Mutating a minibinder against a SpoU-type methyltransferase

The target is a bacterial tRNA/rRNA methyltransferase SpoU type domain-containing protein.

Target sequence: MGYVLPLPPAPAIDAQVATVVLDRVQDAGNVGSILRTAAAFGVGQVLALQGTAALWSPKVLRAGMGAHFGLKLIEGLQPDDLAALAVPLVGTSLATDAMLPSAALPQPCAWVLGHEGQGVAPAVLARCALTVRIPQPGGEESLNVAAAAAVCLYESLRRRVG

Starting binder sequence: GKRDRIEFILGQLIRIMARFFPGSVLSSLPMLFKRGRDDELVRELRRLVRELERRIDEGEEDPDNREILPIMERYVEELERLVNQ

Modelled complex:
Amino acid sequence: MGYVLPLPPAPAIDAQVATVVLDRVQDAGNVGSILRTAAAFGVGQVLALQGTAALWSPKVLRAGMGAHFGLKLIEGLQPDDLAALAVPLVGTSLATDAMLPSAALPQPCAWVLGHEGQGVAPAVLARCALTVRIPQPGGEESLNVAAAAAVCLYESLRRRVG
Amino acid sequence: GKRDRIEFILGQLIRIMARFFPGSVLSSLPMLFKRGRDDELVRELRRLVRELERRIDEGEEDPDNREILPIMERYVEELERLVNQ
């Protein structure tokens, strides 16, 4: 019979900082890539909603290639927990007319990245201040979620620095 | 402050270590931190990293997990740095 140690409590959500929200992103490789991108672009808080791959699993740790060290990571959250953020949520969707290059992005914001097959859940989309579409002149296929994250996070960075 | 940063790093490191070690092994870590026994905390953390490395070397653990060792070492090194300030 093993002894079970409760995990330390999660840190508190910082309401005022640029954030990535993972809404049921299930592939460990996608999660790890998104963590690396967030770290690289200076987005230091990542919130994982229930259904996202376990951030501290060996597969996500390996895919993240050390990015965990520099990030505040909070997992196991419900959509209602996002009320703790003061920065606006921005989602991606193929069903919106608002295009990323021309959208009036809030800065800072919390980018919401969704399930690989289902996209961002309706309950989470309802919380977004804005939903944008990444232009895809080559076709209507969904981008890989990690690629979408890189494009969105870089667009925020570009507007801040550029 | 400094103690909050140490607690944060320890918490993340315990989350990693819990994938590899049972709670009976890890239970001393929060206690050592709470009691301010920081040298013992750092020594125990380094012992656990070495034990995981031994398990990988001896085929008791998935060899792909060798990539996790430098991640753990980075956490331990930062914690040691803060302790020694």

All structures and effects on binding described here are computed predictions, not laboratory measurements.

1. Mutating the binder's Phe8 to Tyr, Ile16 to Lys, Pro22 to Ile and Leu26 to Gly is predicted to be strongly unfavorable for binding. In the starting design, Ile16 on helix 1 rests against target Trp56 and Leu61, and Leu26 on helix 2 against target Leu5. The mutant cannot be placed reliably. A charge in a hydrophobic patch and the loss of the leucine side chain are both plausible causes. The starting design remains the current lead.

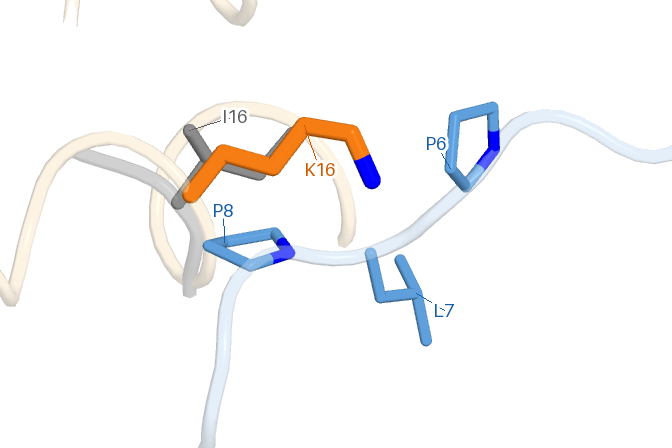
Ile16 to Lys with target Pro6, Leu7 and Pro8, the old binder overlaid on the new pose (old side chain gray, new orange, target blue). Dashes in these pictures mark polar contacts in a single prediction; the text follows the consensus of the predictions, so the two can differ.

2. Following Phe8 to Met, Ile9 to Lys, Gly23 to Arg and Pro30 to Trp, the target is expected to be bound far better than by the current lead. Binder positions 9 and 30 had no stable contacts. Now Lys9 lies against target Phe69 and hydrogen-bonds to its backbone, while Trp30 covers the target loop from Pro6 through Pro9. Arg23 trades glycine's backbone bond with target Tyr3 for a bond to the backbone of target Leu5. Aromatic rings stack well on prolines, so Trp30 probably helps, though no mutation is isolated. This mutant becomes the current lead.

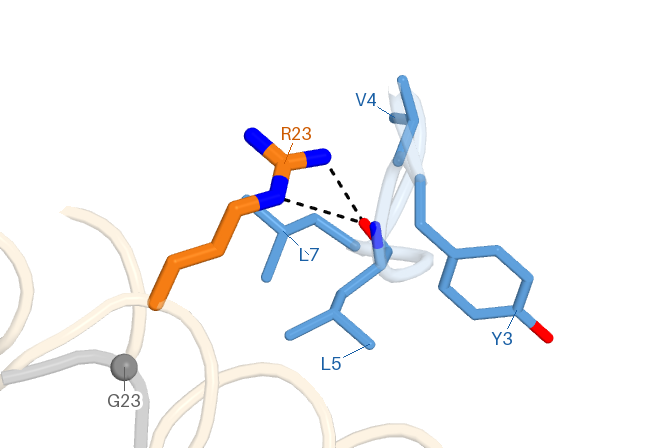
Gly23 to Arg with target Tyr3, Val4, Leu5 and Leu7.

3. The mutant carrying Met8 to Trp, Leu26 to Ile, Glu67 to His and Ile68 to Leu is compared with the current lead, and its predicted binding is far worse. On the lead's helix 4, Glu67 meets target Arg62 and Ile68 meets target Pro58. Removing an acid beside arginine, or reshaping a fitted side chain, could hurt, but the modelled complex is too uncertain to tell.

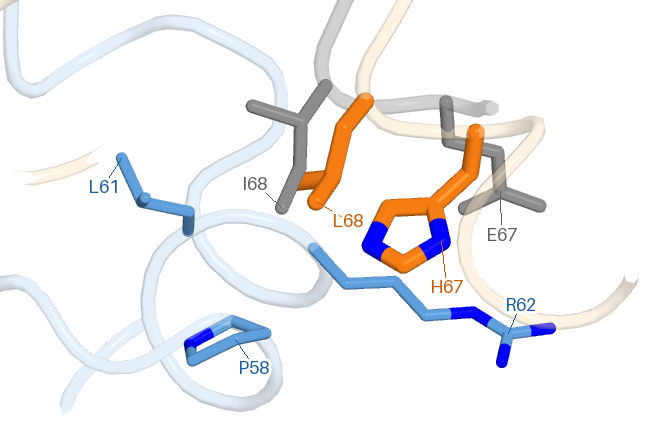
Ile68 to Leu and Glu67 to His with target Pro58, Leu61 and Arg62.

4. Combining Lys9 to Arg, Met31 to Gln and Glu67 to Thr is computed to be neutral for binding. Arg9 keeps lysine's contacts with target Phe69, suggesting that either long, basic side chain serves. Gln31 lets go of target Pro6, Thr67 only grazes target Arg62, and binder Gln12 loses its bond to the backbone of target Leu71, all without evident net cost. The lead is unchanged.

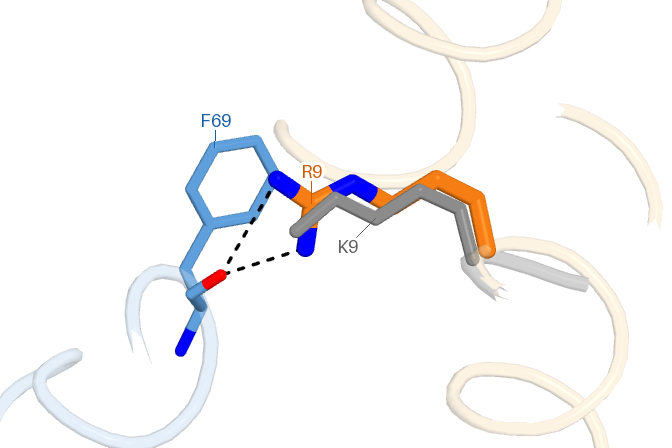
Lys9 to Arg with target Phe69.

5. After Gln12 to Leu, Ser24 to Leu and Trp30 to Arg, the target is predicted to be bound far more weakly than by the current lead. No dependable arrangement emerges. Leucine cannot reproduce the side-chain hydrogen bond from Gln12 to target Leu71, and arginine lacks the broad ring that Trp30 lays over the target's prolines. Since mutant 4 tolerates losing that bond, the missing ring is an especially plausible cause.

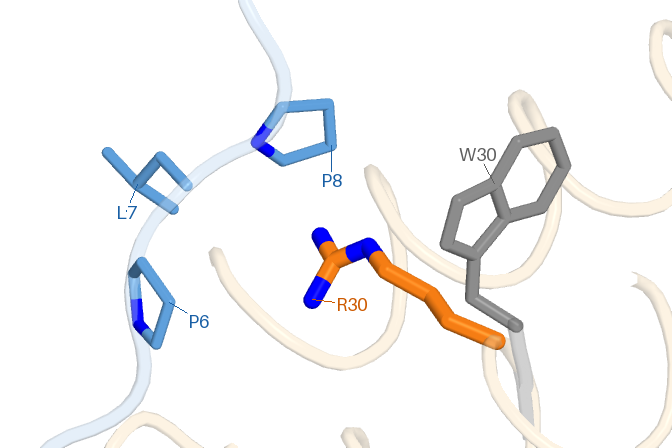
Trp30 to Arg with target Pro6, Leu7 and Pro8, the old binder overlaid on the new pose.

6. The Ser24 to Thr and Leu26 to Pro mutant is assessed against the current lead, and its modelled binding is better. Before and after, these helix 2 positions only brush target Leu5 and Leu7, so their own contacts do not explain the gain. Elsewhere, binder Arg19, Phe20 and Ile68 gain packing against target Trp56, Pro58 and Arg62, respectively, perhaps because the binder sits a little differently. Both mutations are carried forward.

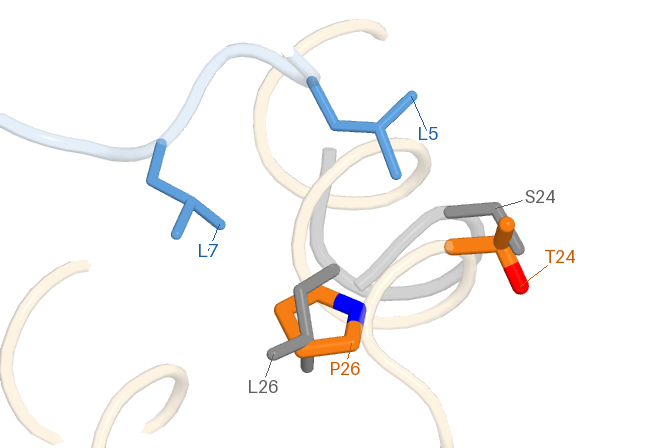
Ser24 to Thr and Leu26 to Pro with target Leu5 and Leu7.

7. Met8 to Phe together with Leu79 to Ile is predicted to be neutral for binding. Phe8 keeps methionine's contact with target Pro11 and also reaches target Lys72, while binder position 79 stays out of the interface. Added contact need not improve a prediction, and neither mutation is kept.

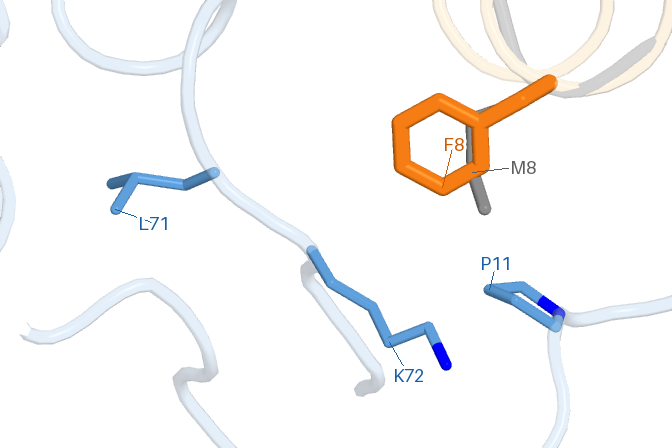
Met8 to Phe with target Pro11, Leu71 and Lys72.

8. Following Lys9 to Arg, Thr24 to Ser, Pro26 to Val and Leu82 to Ile, the target is expected to be bound much worse than by the current lead. Arg9 still holds target Phe69, and binder position 82 makes no lasting contact. Ser24 and Val26 lose their light touch on the target, and the packing that binder Arg19 and Phe20 gained in mutant 6 disappears, as does the hydrogen bond from binder Gln12. These peripheral helix 2 residues may influence how helix 1 sits.

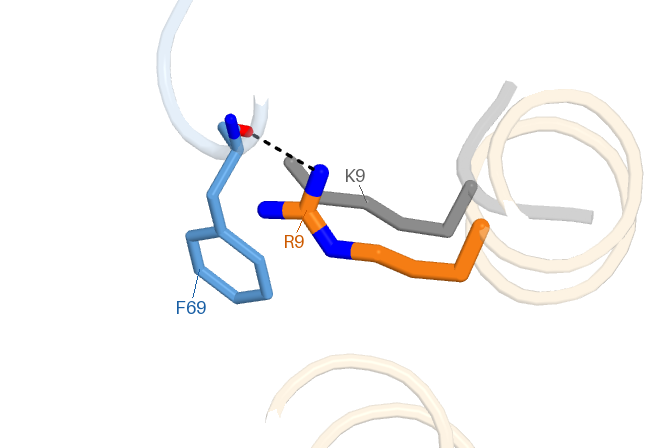
Lys9 to Arg beside target Phe69.

9. The mutant with Met8 to Tyr, Arg19 to Asn and Asp64 to Glu is weighed against the current lead, and its computed binding is about equivalent. Tyr8 adds a hydrogen bond to the backbone of target Leu71. Asn19 exchanges packing on target Trp56 and Ser57 for a bond to the Trp56 backbone, and the longer Glu64 forms a salt bridge with target Arg62. Polar groups must shed water to pair, which may offset their benefit. The lead stands.

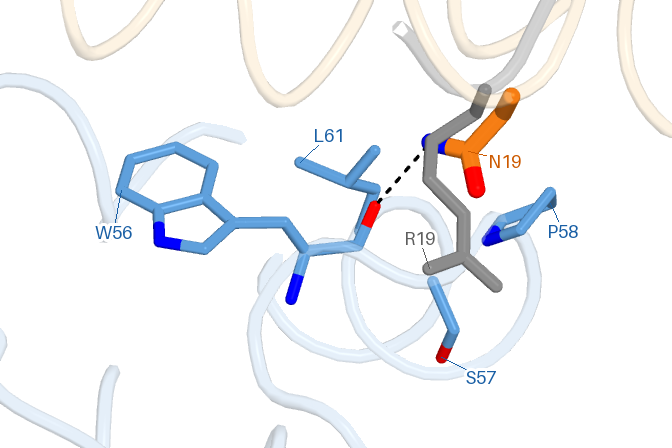
Arg19 to Asn with target Trp56, Ser57, Pro58 and Leu61.

10. Changing Glu7 to Met, Phe20 to Ile, Arg74 to Ile and Glu78 to Phe is modelled as highly unfavorable for binding. In the lead, Phe20 leans on target Pro58, while Arg74 and Glu78 both contact target Phe69. The mutant's position on the target is uncertain, leaving the cause unresolved, but offering an aromatic residue more hydrophobic neighbors evidently guarantees nothing.

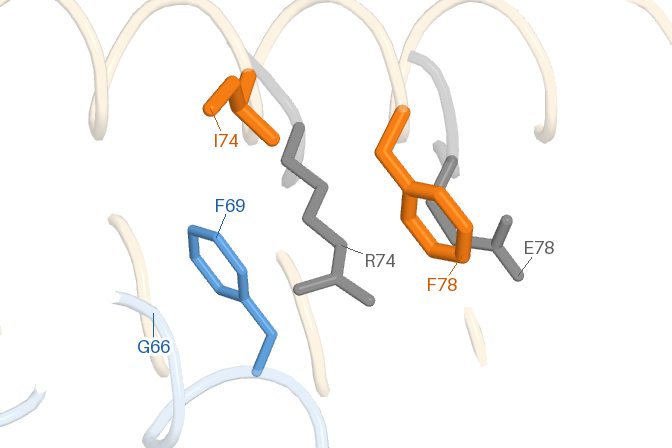
Arg74 to Ile and Glu78 to Phe with target Gly66 and Phe69.

11. With Arg19 to Thr, Thr24 to Trp, Pro26 to Glu and Trp30 to Leu, the target is predicted to be bound far less well than by the current lead. Of their former partners, Leu30 retains only target Pro8 and Thr19 only target Pro58. Trp24 finds no stable partner, and binder Ser27 loses its bond to the backbone of target Pro6. Leucine is probably too small to cover the loop as tryptophan does, although the other mutations may contribute.

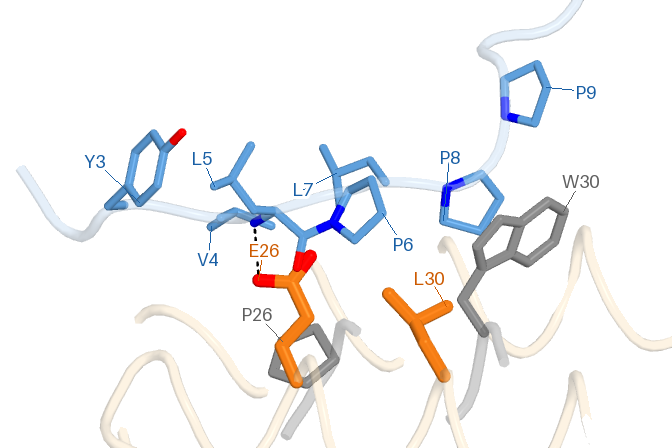
Trp30 to Leu and Pro26 to Glu with target Tyr3 through Pro9.

12. The mutant bearing Lys9 to Leu, Gln12 to Asn, Ser27 to Gly and Arg74 to His is compared with the current lead, and its predicted binding is much worse. Leu9 and His74 still touch target Phe69, and Asn12 still touches target Trp56. However, binder positions 9, 12 and 27 no longer bond to the target backbone at Phe69, Leu71 and Pro6. Leucine and glycine have no side-chain donor and asparagine has less reach than glutamine, so these combined losses are a likely explanation.

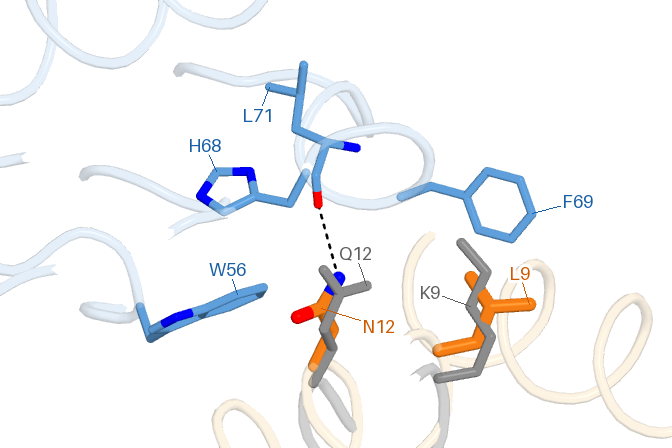
Gln12 to Asn and Lys9 to Leu with target Trp56, His68, Phe69 and Leu71.

13. Introducing Arg19 to His, Arg23 to Phe, Ser27 to Ile and Arg74 to Tyr is expected to be very unfavorable for binding. Phe23 and Ile27 both lie against target Leu5 but give up the bonds to the target backbone at Leu5 and Pro6. His19 loses target Trp56, while Tyr74 stays on target Phe69. A new bond from binder Trp30 to target Pro6 apparently cannot compensate.

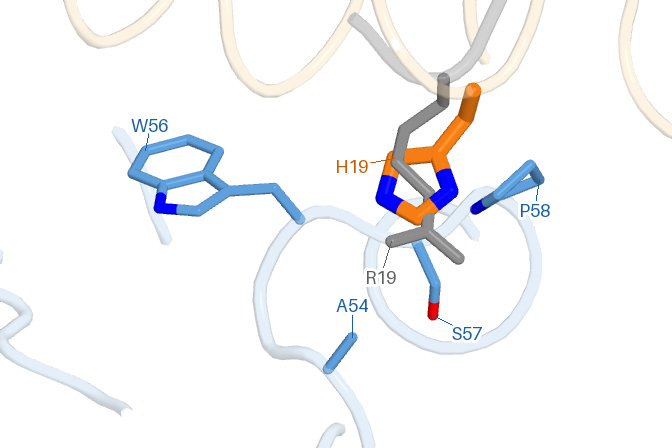
Arg19 to His with target Ala54, Trp56, Ser57 and Pro58.

14. Following Thr24 to Ser, Met31 to Gln, Asn65 to Asp and Ile68 to Ala, the target is computed to be bound far worse than by the current lead. In the lead, Ile68 nestles among target Pro58, Leu61 and Arg62, and Asn65 hydrogen-bonds to that arginine. Alanine would probably leave a gap there, although the mutant yields no trustworthy complex to confirm it.

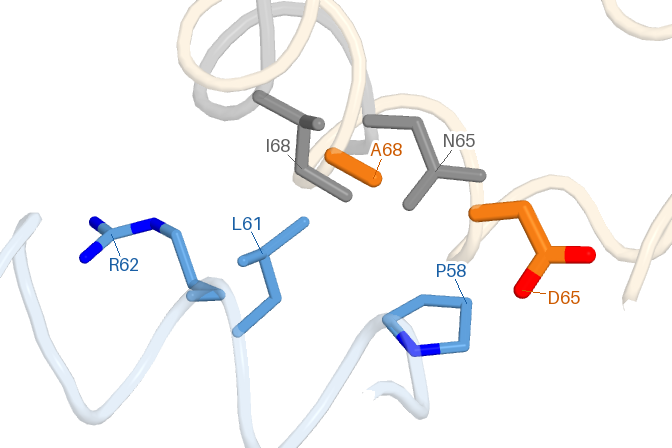
Ile68 to Ala and Asn65 to Asp with target Pro58, Leu61 and Arg62.

15. The mutant combining Ile16 to Glu, Arg23 to Val, Thr24 to Met and Arg74 to Glu is set against the current lead, and its modelled binding is far poorer. It cannot be positioned with any certainty. As in mutant 1, a charge replaces the isoleucine facing target Trp56 and Leu61, suggesting that neither sign suits this patch. Valine also lacks the donor with which Arg23 bonds to target Leu5.

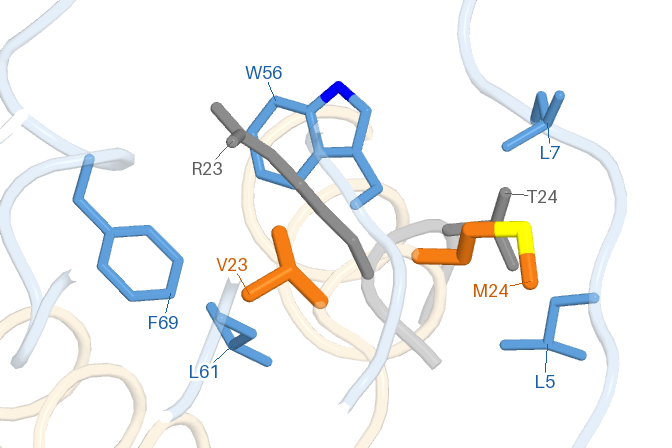
Arg23 to Val and Thr24 to Met with target Leu5, Leu7, Trp56, Leu61 and Phe69, the old binder overlaid on the new pose.

16. Mutating Met8 to Phe, Arg19 to Asn and Pro26 to Leu is predicted to be favorable for binding. Phe8 adds contact with target Lys72, and Asn19 bonds to the backbone of target Trp56. Leu26 only skims target Leu7, but binder Thr24 now settles onto target Leu5, while binder Phe20 loses its packing against target Pro58. Phe8 and Asn19 each appear in neutral mutants, so the gain may depend on Leu26 or on the combination. This mutant becomes the current lead.

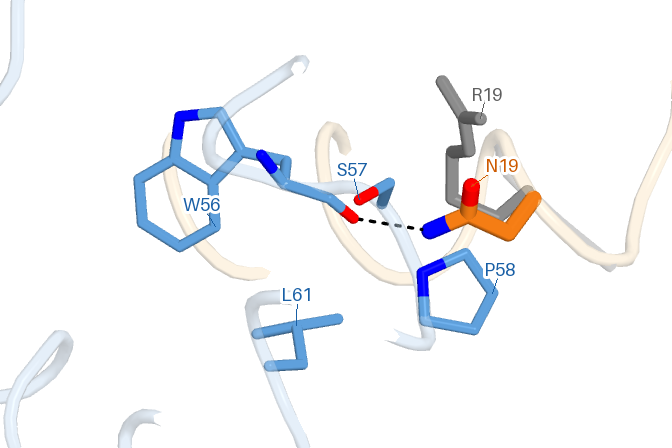
Arg19 to Asn beside target Trp56, Ser57, Pro58 and Leu61.

Mutant 16 is the best design overall, with a confidently modelled interface and far better predicted binding than the start. Its net mutations are Ile9 to Lys, Arg19 to Asn, Gly23 to Arg, Ser24 to Thr and Pro30 to Trp.

Final binder sequence: GKRDRIEFKLGQLIRIMANFFPRTVLSSLWMLFKRGRDDELVRELRRLVRELERRIDEGEEDPDNREILPIMERYVEELERLVNQ

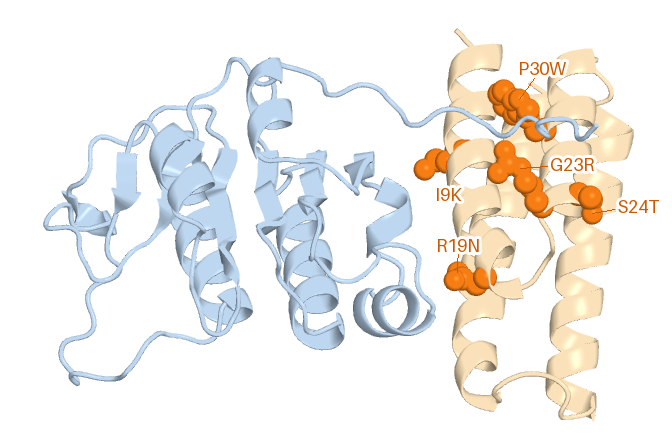
The final complex, with the target pale blue, the binder pale orange and side chains that differ from the start as orange spheres.

The predictions favor a binder that covers this target's hydrophobic residues while hydrogen-bonding to its exposed backbone. For cover, they favor a large aromatic, Trp30, on the target's proline-rich loop, and the branched, nonpolar Ile16 and Ile68 around target Trp56, Pro58 and Leu61. For backbone bonds, they favor binder Lys9 (or Arg), Gln12, Arg23 and Ser27, with Asn19 a workable alternative to arginine's packing. On helix 4, polar Asp64, Asn65 and Glu67 meet target Arg62, while Arg74, Tyr75 and Glu78 surround target Phe69. Binder position 8 accepts Met, Phe or Tyr, and threonine appears preferable at 24.

Because the mutations come in groups, individual roles remain inferences. With that caution, the predictions argue against a charge at binder position 16, smaller side chains at 30 or 68, and removing several hydrogen-bond donors at once.